The starting design is a 120-residue nanobody that lays its three CDR loops across strands, loops and a short helical stretch of its target, the Plus3 domain of Arabidopsis thaliana zinc finger CCCH domain-containing protein 19. All structures here are computed, so every effect on binding is a prediction, not a measurement.

Target: AVDMHNINLIYLRRSLVEDLLEDSTAFEEKVASAFVRLRISGNQKQDLYRLVQVVGTSKAPEPYKVGKKTTDYVLEILNLDKTEVISIDIISNQDFTEDECKRLKQSIKCGLINRLTVGDIQEKAIALQEVRV

Starting binder: QLQLVESGGGLVQPGGSLRLSCEASGFIFSLIFMAWYRQAPGKQRELVAFINIFGDTDYADSVKGRFTISRDNAKNTVYLQMNSLRPEDTAIYYCAKDNGGDPSEGPDYWGKGTPVTVSS

Predicted starting complex, target first:
């Protein structure tokens, strides 16, 4: 079930993804299947964001800066029906909104994104909680 | 080593057109969000147009329908096509690497700007 509570358990702000870079042995495992928030509009009156699922990682052609860190990891994300590559520094460090969660539900209903099971969410949430400790 | 260099500004009559270019160097261009801002004398710098890495775009209300932002990743270049120019479009136009994650923090990097003057 896609709701605010369940998605929040597997949502990664930019700062947590940055922290995960320090433990490179588990980085891909920890970020895979989690959600991140990307800006898709920047007009003067409102910003529009989309929750997207991380489906994997890969390496950038050269290192780049994220905050005070340098990395060559990029995230592979599912943007609606497309797999895209993003750098970590473009991920939002703010909470997602109810509206963004509703749009995620609609994308799943329309078959653009695979359904999430309760078991999938629980498994990922436990894995992420271990990193935060 | 990171640079954004604008070109294409100049003097144009009302109703005319200009195409601004911004070449980025030192970035992995396909992974950065790009924007155009402008600043008229005595005014604050304002967002004009935005393009993310997926090709999604957005515009200030004052330029919708007249300006078009685009990017060519093979040339590491972002463009601003400005049509139906008006005197109130007179400003210095800046290319910027947008802070895609947290836009309230403002762009990470700025170009030097290219002046555009719309007058008869």
């Amino acid at each position: 079930a896609v709701d605010m509570h369940n998605i929040n358990l597997i949502y990664l702000r930019r700062s947590l993804v940055e922290d995960l870079l320090e433990d490179s042995t588990a980085f891909e495992e920890k970020v895979a299947s989690a959600f991140v928030r990307l800006r898709i509009s920047g007009n003067q009156k409102q910003d529009l964001y989309r929750l997207v699922q991380v489906v994997g990682t890969s390496k950038a052609p050269e290192p780049y800066k994220v905050g005070k860190k340098t990395t060559d990891y990029v995230l592979e994300i599912l943007n609606l029906d497309k797999t895209e590559v993003i750098s970590i520094d473009i991920i939002s460090n703010q909470d997602f909104t109810e509206d963004e969660c509703k749009r995620l539900k609609q994308s799943i209903k329309c078959g653009l994104i695979n359904r999430l099971t309760v078991g999938d969410i629980q498994e990922k949430a436990i894995a992420l909680q271990e990193v935060r400790v | 080593q990171l640079q954004l260099v604008e070109s294409g500004g100049g003097l144009v009559q009302p109703g005319g057109s200009l195409r601004l270019s911004c070449e980025a160097s030192g970035f992995i261009f396909s992974l950065i969000f790009m924007a155009w801002y402008r600043q008229a004398p005595g005014k604050q710098r304002e967002l004009v147009a935005f393009i993310n890495i997926f090709g999604d775009t957005d515009y200030a209300d004052s330029v919708k329908g007249r300006f078009t932002i685009s990017r060519d990743n093979a040339k590491n270049t972002v463009y601003l096509q400005m049509n139906s120019l008006r005197p109130e479009d007179t400003a210095i136009y800046y290319c910027a690497k947008d802070n895609g994650g947290d836009p309230s923090e403002g762009p990470d990097y700025w170009g030097k700007g290219t002046p555009v003057t719309v007058s008869s």

Numbering is sequential along each chain. The binder's Leu31, Phe33, Ile53 and Phe54 cover a largely hydrophobic target patch that includes Leu38, Val85, Ile86 and Ile90. Nearby, the binder's Lys97, Asp98 and Asp102 form salt bridges with the target's Asp89, Arg39 and Arg14, respectively. This design is the first template, the running best from which each candidate is made and against which it is judged.

The first candidate, G101T, replaces a CDR3 glycine that only grazes the target around Arg14, Tyr49 and Ser92. It ranks worse and is dropped. The threonine's backbone hydrogen-bonds to target Arg39 and Tyr49, but binder Leu31 loses target Ile86. A side chain that branches so near the backbone may fit poorly here.

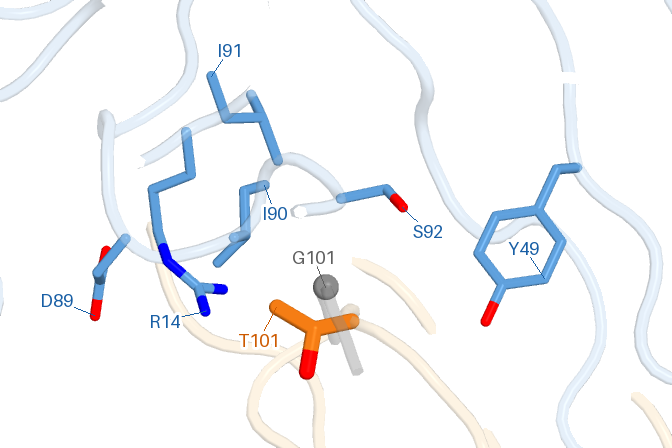
G101T is shown with the old residue in gray, the new one in orange, and target residues including Arg14, Tyr49 and Ser92 in blue. Here and below, any dashes link polar atoms that lie close in one sampled model; the text counts only contacts that most of the models share.

Y59L changes a CDR2 tyrosine that lightly brushes target Asn43. Predicted binding is essentially unchanged, and the template stays. The pose shifts and the leucine just reaches target Gln44, suggesting that neither side chain contributes much.

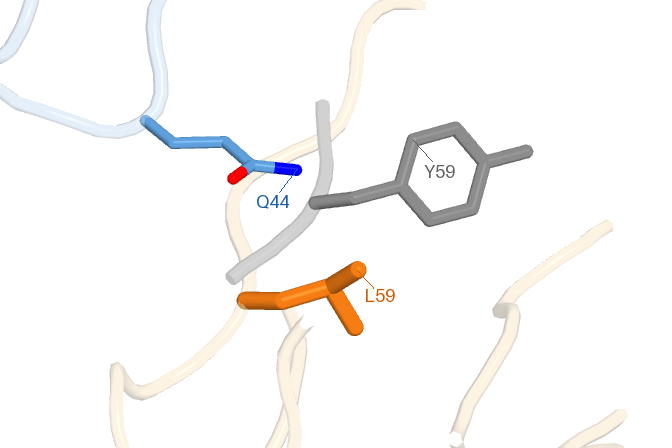
Y59L is shown beside target Gln44.

I28L alters a CDR1 residue resting on target Pro61 and Glu62. The candidate ranks about the same and is not kept. Leucine preserves both contacts and adds target Tyr64, so the two isomers seem to do a similar job.

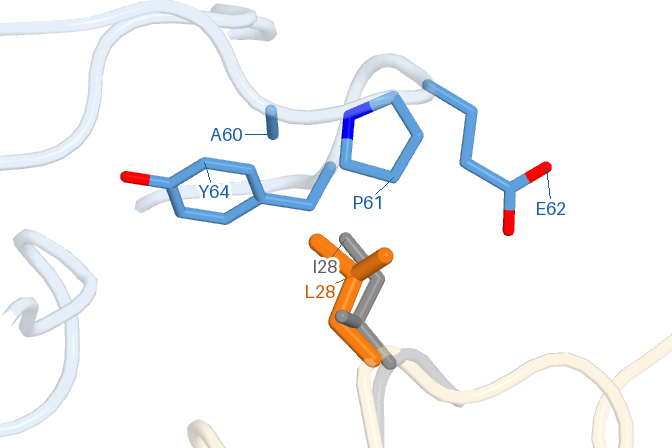
I28L appears with target Ala60, Pro61, Glu62 and Tyr64.

G101A puts a methyl group on the glycine lying loosely against target Tyr49 and Asp89 through Ser92. Predicted binding is slightly improved, and this becomes the template. Alanine's backbone hydrogen-bonds to target Tyr49. Threonine makes that bond too, so alanine's advantage may lie in steadying the loop without branched bulk.

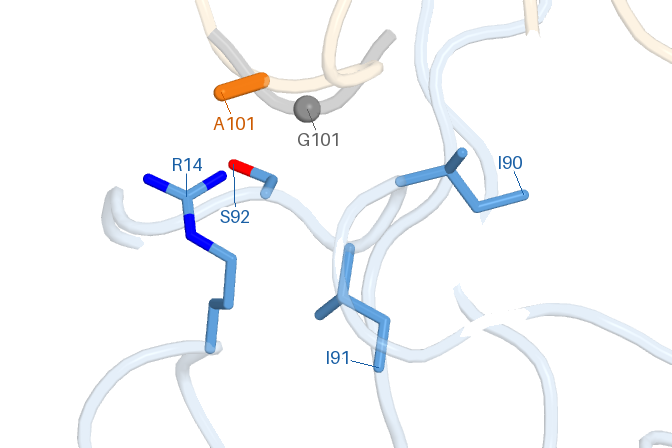
G101A is shown among target Arg14, Ile90, Ile91 and Ser92.

In CDR2, D58T replaces an aspartate that hydrogen-bonds to target Ser41 and lies against Asn43. No real change in affinity is expected, and Asp58 stays. Threonine bonds to the backbone of target Gly42 instead, apparently an even trade along the same loop.

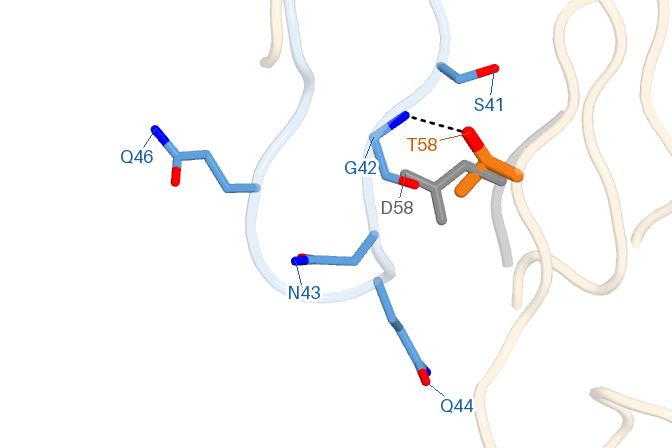
D58T is drawn with target Ser41 through Gln44, and Gln46.

The next candidate combines N52M and I53Y in CDR2, where the asparagine skims target Arg39 and Ile40 and the isoleucine sits on target Ile86. It ranks far worse and is discarded. The binder can no longer be placed reliably, leaving no new contacts to interpret. Larger side chains may crowd the interface, but neither mutation can be blamed alone.

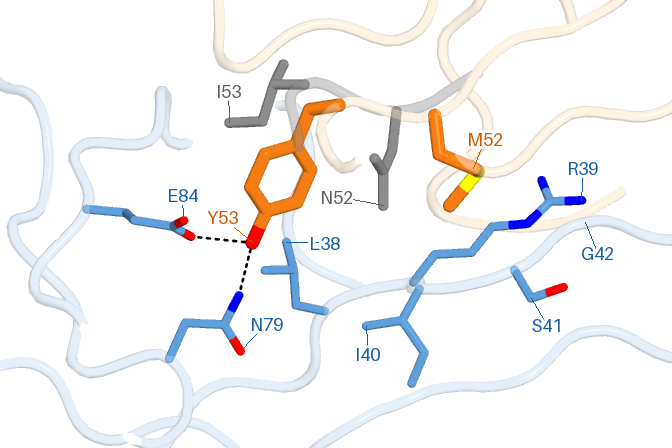
N52M and I53Y appear with target Leu38 through Gly42, Asn79 and Glu84.

L31K changes the CDR1 leucine that lies along target Val85, Ile86 and Ser87 and bonds to that serine through its backbone. Predicted binding is greatly reduced, so leucine stays. No trustworthy pose emerges, plausibly because a charged amine is costly to bury against this mostly nonpolar surface.

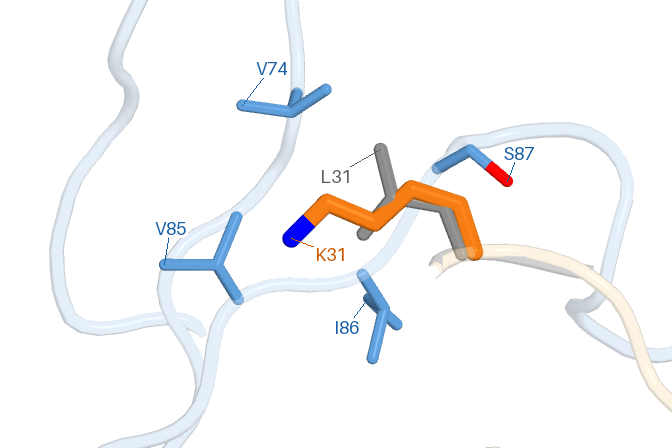
L31K is shown with target Val74, Val85, Ile86 and Ser87.

F54R and D58H come together in CDR2. The phenylalanine contacts target Leu38, Asn79, Glu84 and Ile86, while the aspartate bonds to target Ser41. The pair is expected to reduce affinity sharply and is dropped. The modeled binding position is too uncertain to read. Since position 58 tolerates threonine, losing the hydrophobic ring is the likelier cause, though this candidate does not isolate it.

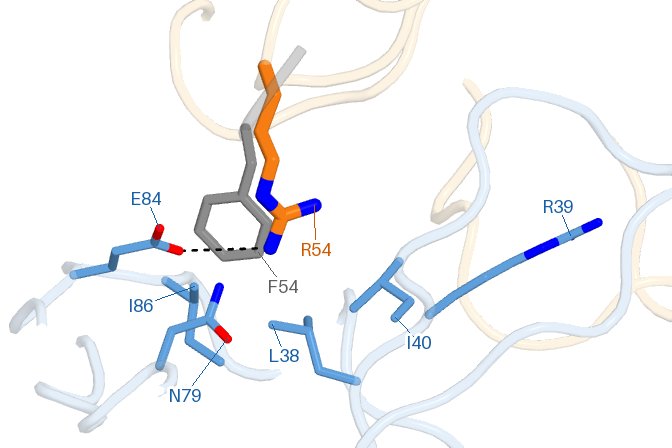
F54R is drawn among target residues including Leu38, Asn79, Glu84 and Ile86.

A101D places a carboxylate on the CDR3 residue whose backbone bonds to target Tyr49. It ranks level with the template, which keeps alanine. The aspartate forms a salt bridge with target Arg14 and bonds to the backbone of target Asn93, but binder Asp102 loses target Ser92 and Gln94. Gains and losses probably cancel.

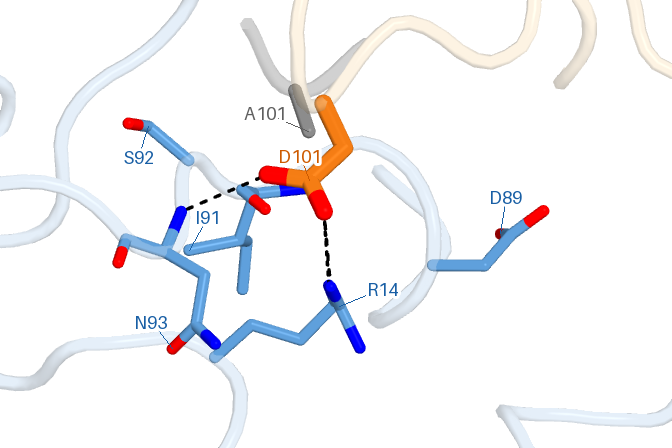
A101D appears with target residues including Arg14, Ser92 and Asn93.

D58L and Y59Q alter the aspartate bonded to target Ser41 and the tyrosine at the fringe of target Asn43. Predicted binding is about unchanged, and neither is carried forward. Leucine rests on target Gly42 and Asn43, while glutamine remains peripheral. Binder Thr57 gains a backbone bond to target Ser41, which may make up for the aspartate.

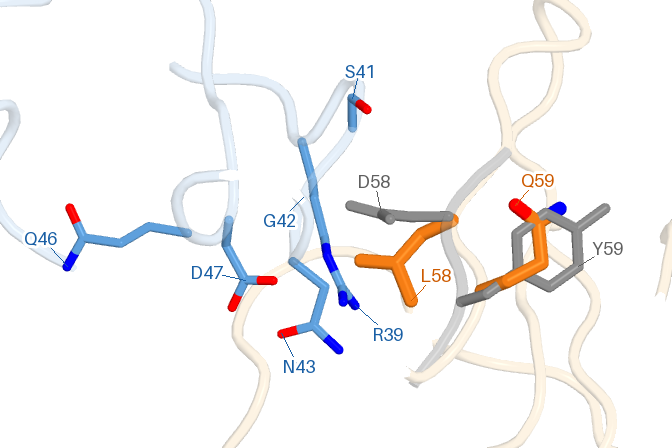
D58L and Y59Q are shown with target residues including Ser41, Gly42 and Asn43.

F33Q swaps a CDR1 ring lying against target Ile90 for a slimmer, polar side chain. This candidate ranks better and becomes the template, now carrying G101A and F33Q. Glutamine keeps the Ile90 contact, and binder Asn99 settles onto target Asp89 and Ile90, hydrogen-bonding to the aspartate. The benefit may be indirect, with the ring's removal giving CDR3 room to approach.

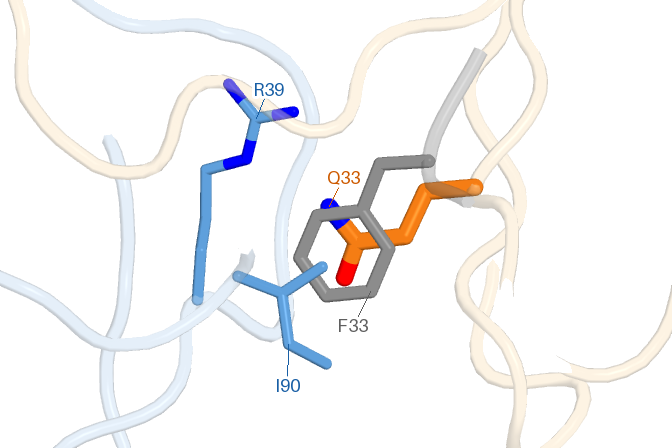
F33Q is drawn with target Arg39 and Ile90.

F54H and D58N change the ring covering target Leu38, Ile77, Glu84 and Ile86 and the aspartate touching target Ser41. Predicted binding is reduced, and the template stands. Histidine hydrogen-bonds to target Glu84 but gives up the hydrophobic partners, while asparagine meets target Gly42 and Gln44. Lost nonpolar packing is the likely cost, although the two effects are not separated.

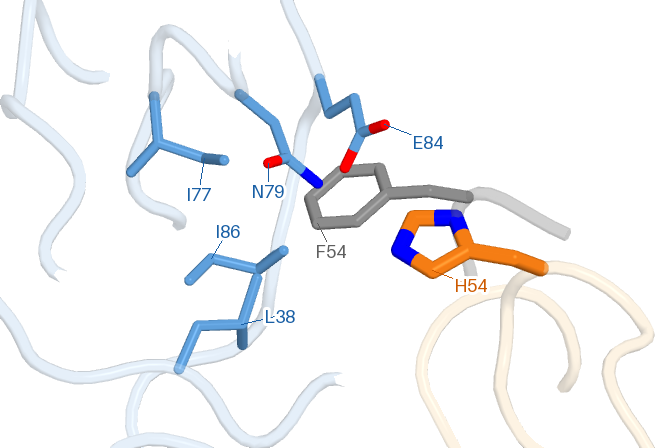
F54H appears with target Leu38, Ile77, Asn79, Glu84 and Ile86.

In CDR3, D98S replaces an aspartate that holds target Arg39 through a salt bridge and a backbone hydrogen bond. The mutation is expected to reduce affinity and is not kept. Serine makes no lasting contact with the target. Binder Asp58 pairs with the arginine instead, which apparently does not repay the loss.

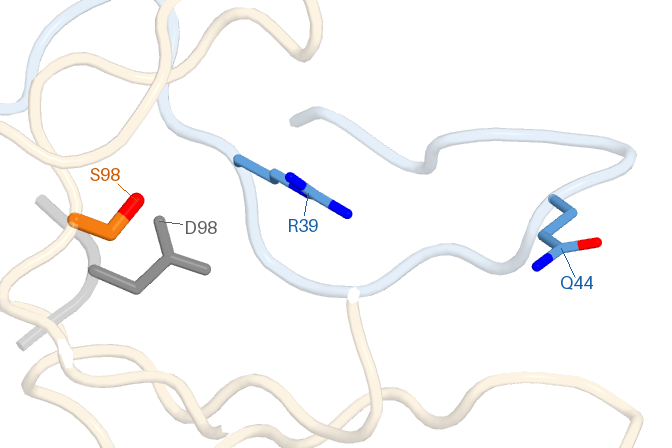
D98S is shown with target Arg39 and Gln44.

N52K lengthens and charges the CDR2 residue that just reaches target Arg39 and Ile40. The candidate ranks far worse, so asparagine remains. Lysine presses against target Arg39, Ile40 and Ser41, bringing positive charges close together, and binder Phe50 loses target Ser41 and Gly42. Repulsion probably contributes, and crowding would also fit the earlier candidate with methionine here.

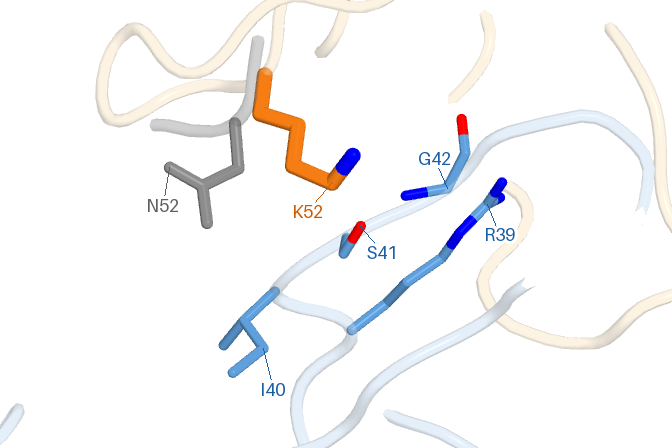
N52K is drawn beside target Arg39 through Gly42.

F50W and G106S change a CDR2 ring resting on target Arg39, Ser41 and Gly42 and a CDR3 glycine grazing target Gln44. The pair ranks slightly better, and both join the template. Tryptophan covers target Arg39, Ile40 and Ser41, binder Asn52 gains a bond to that arginine's backbone, and the new serine has no stable target contact. The broader ring seems the likelier contributor, but neither mutation is tested alone.

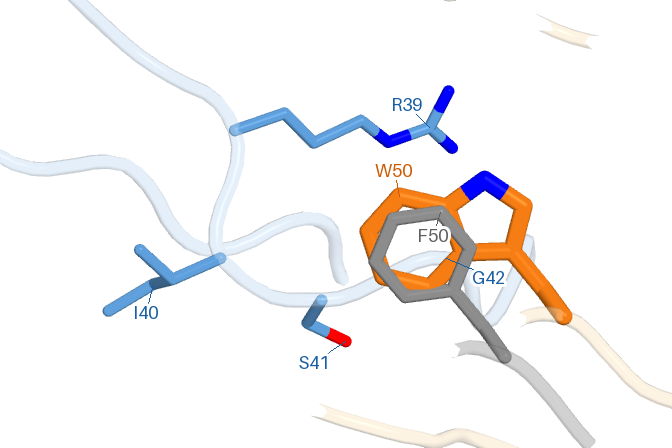
F50W appears beside target Arg39 through Gly42.

The best design overall carries F33Q, F50W, G101A and G106S. It ranks far better than the start, and its interface is modeled with confidence.

Final binder: QLQLVESGGGLVQPGGSLRLSCEASGFIFSLIQMAWYRQAPGKQRELVAWINIFGDTDYADSVKGRFTISRDNAKNTVYLQMNSLRPEDTAIYYCAKDNGADPSESPDYWGKGTPVTVSS

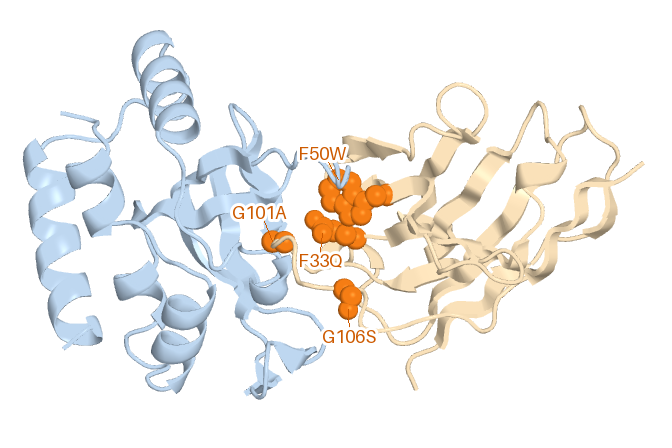
The final complex shows the target in pale blue and the binder in pale orange, with side chains that differ from the start as orange spheres.

Against this target, the predictions favor hydrophobic side chains at binder positions 31, 53 and 54, covering the patch around target Ile86, and an aromatic ring at 50 along target Arg39 to Ser41. They prefer glutamine to phenylalanine at binder position 33, and a small alanine at 101. They also favor keeping the binder's compact Asn52 and its Asp98, although the latter's salt bridge is not among the final contacts. Polar pairings complete the modeled interface, with binder Lys97 and Asn99 meeting target Asp89, Asp102 meeting target Ser92, and Glu105 meeting target Arg14.

Binder positions 28, 58 and 59 accept some variation with little predicted effect. The changes to avoid are lysine at 31 or 52, threonine at 101 and serine at 98, and, judging from paired mutations, added bulk at 52 and 53 or a polar or charged residue at 54.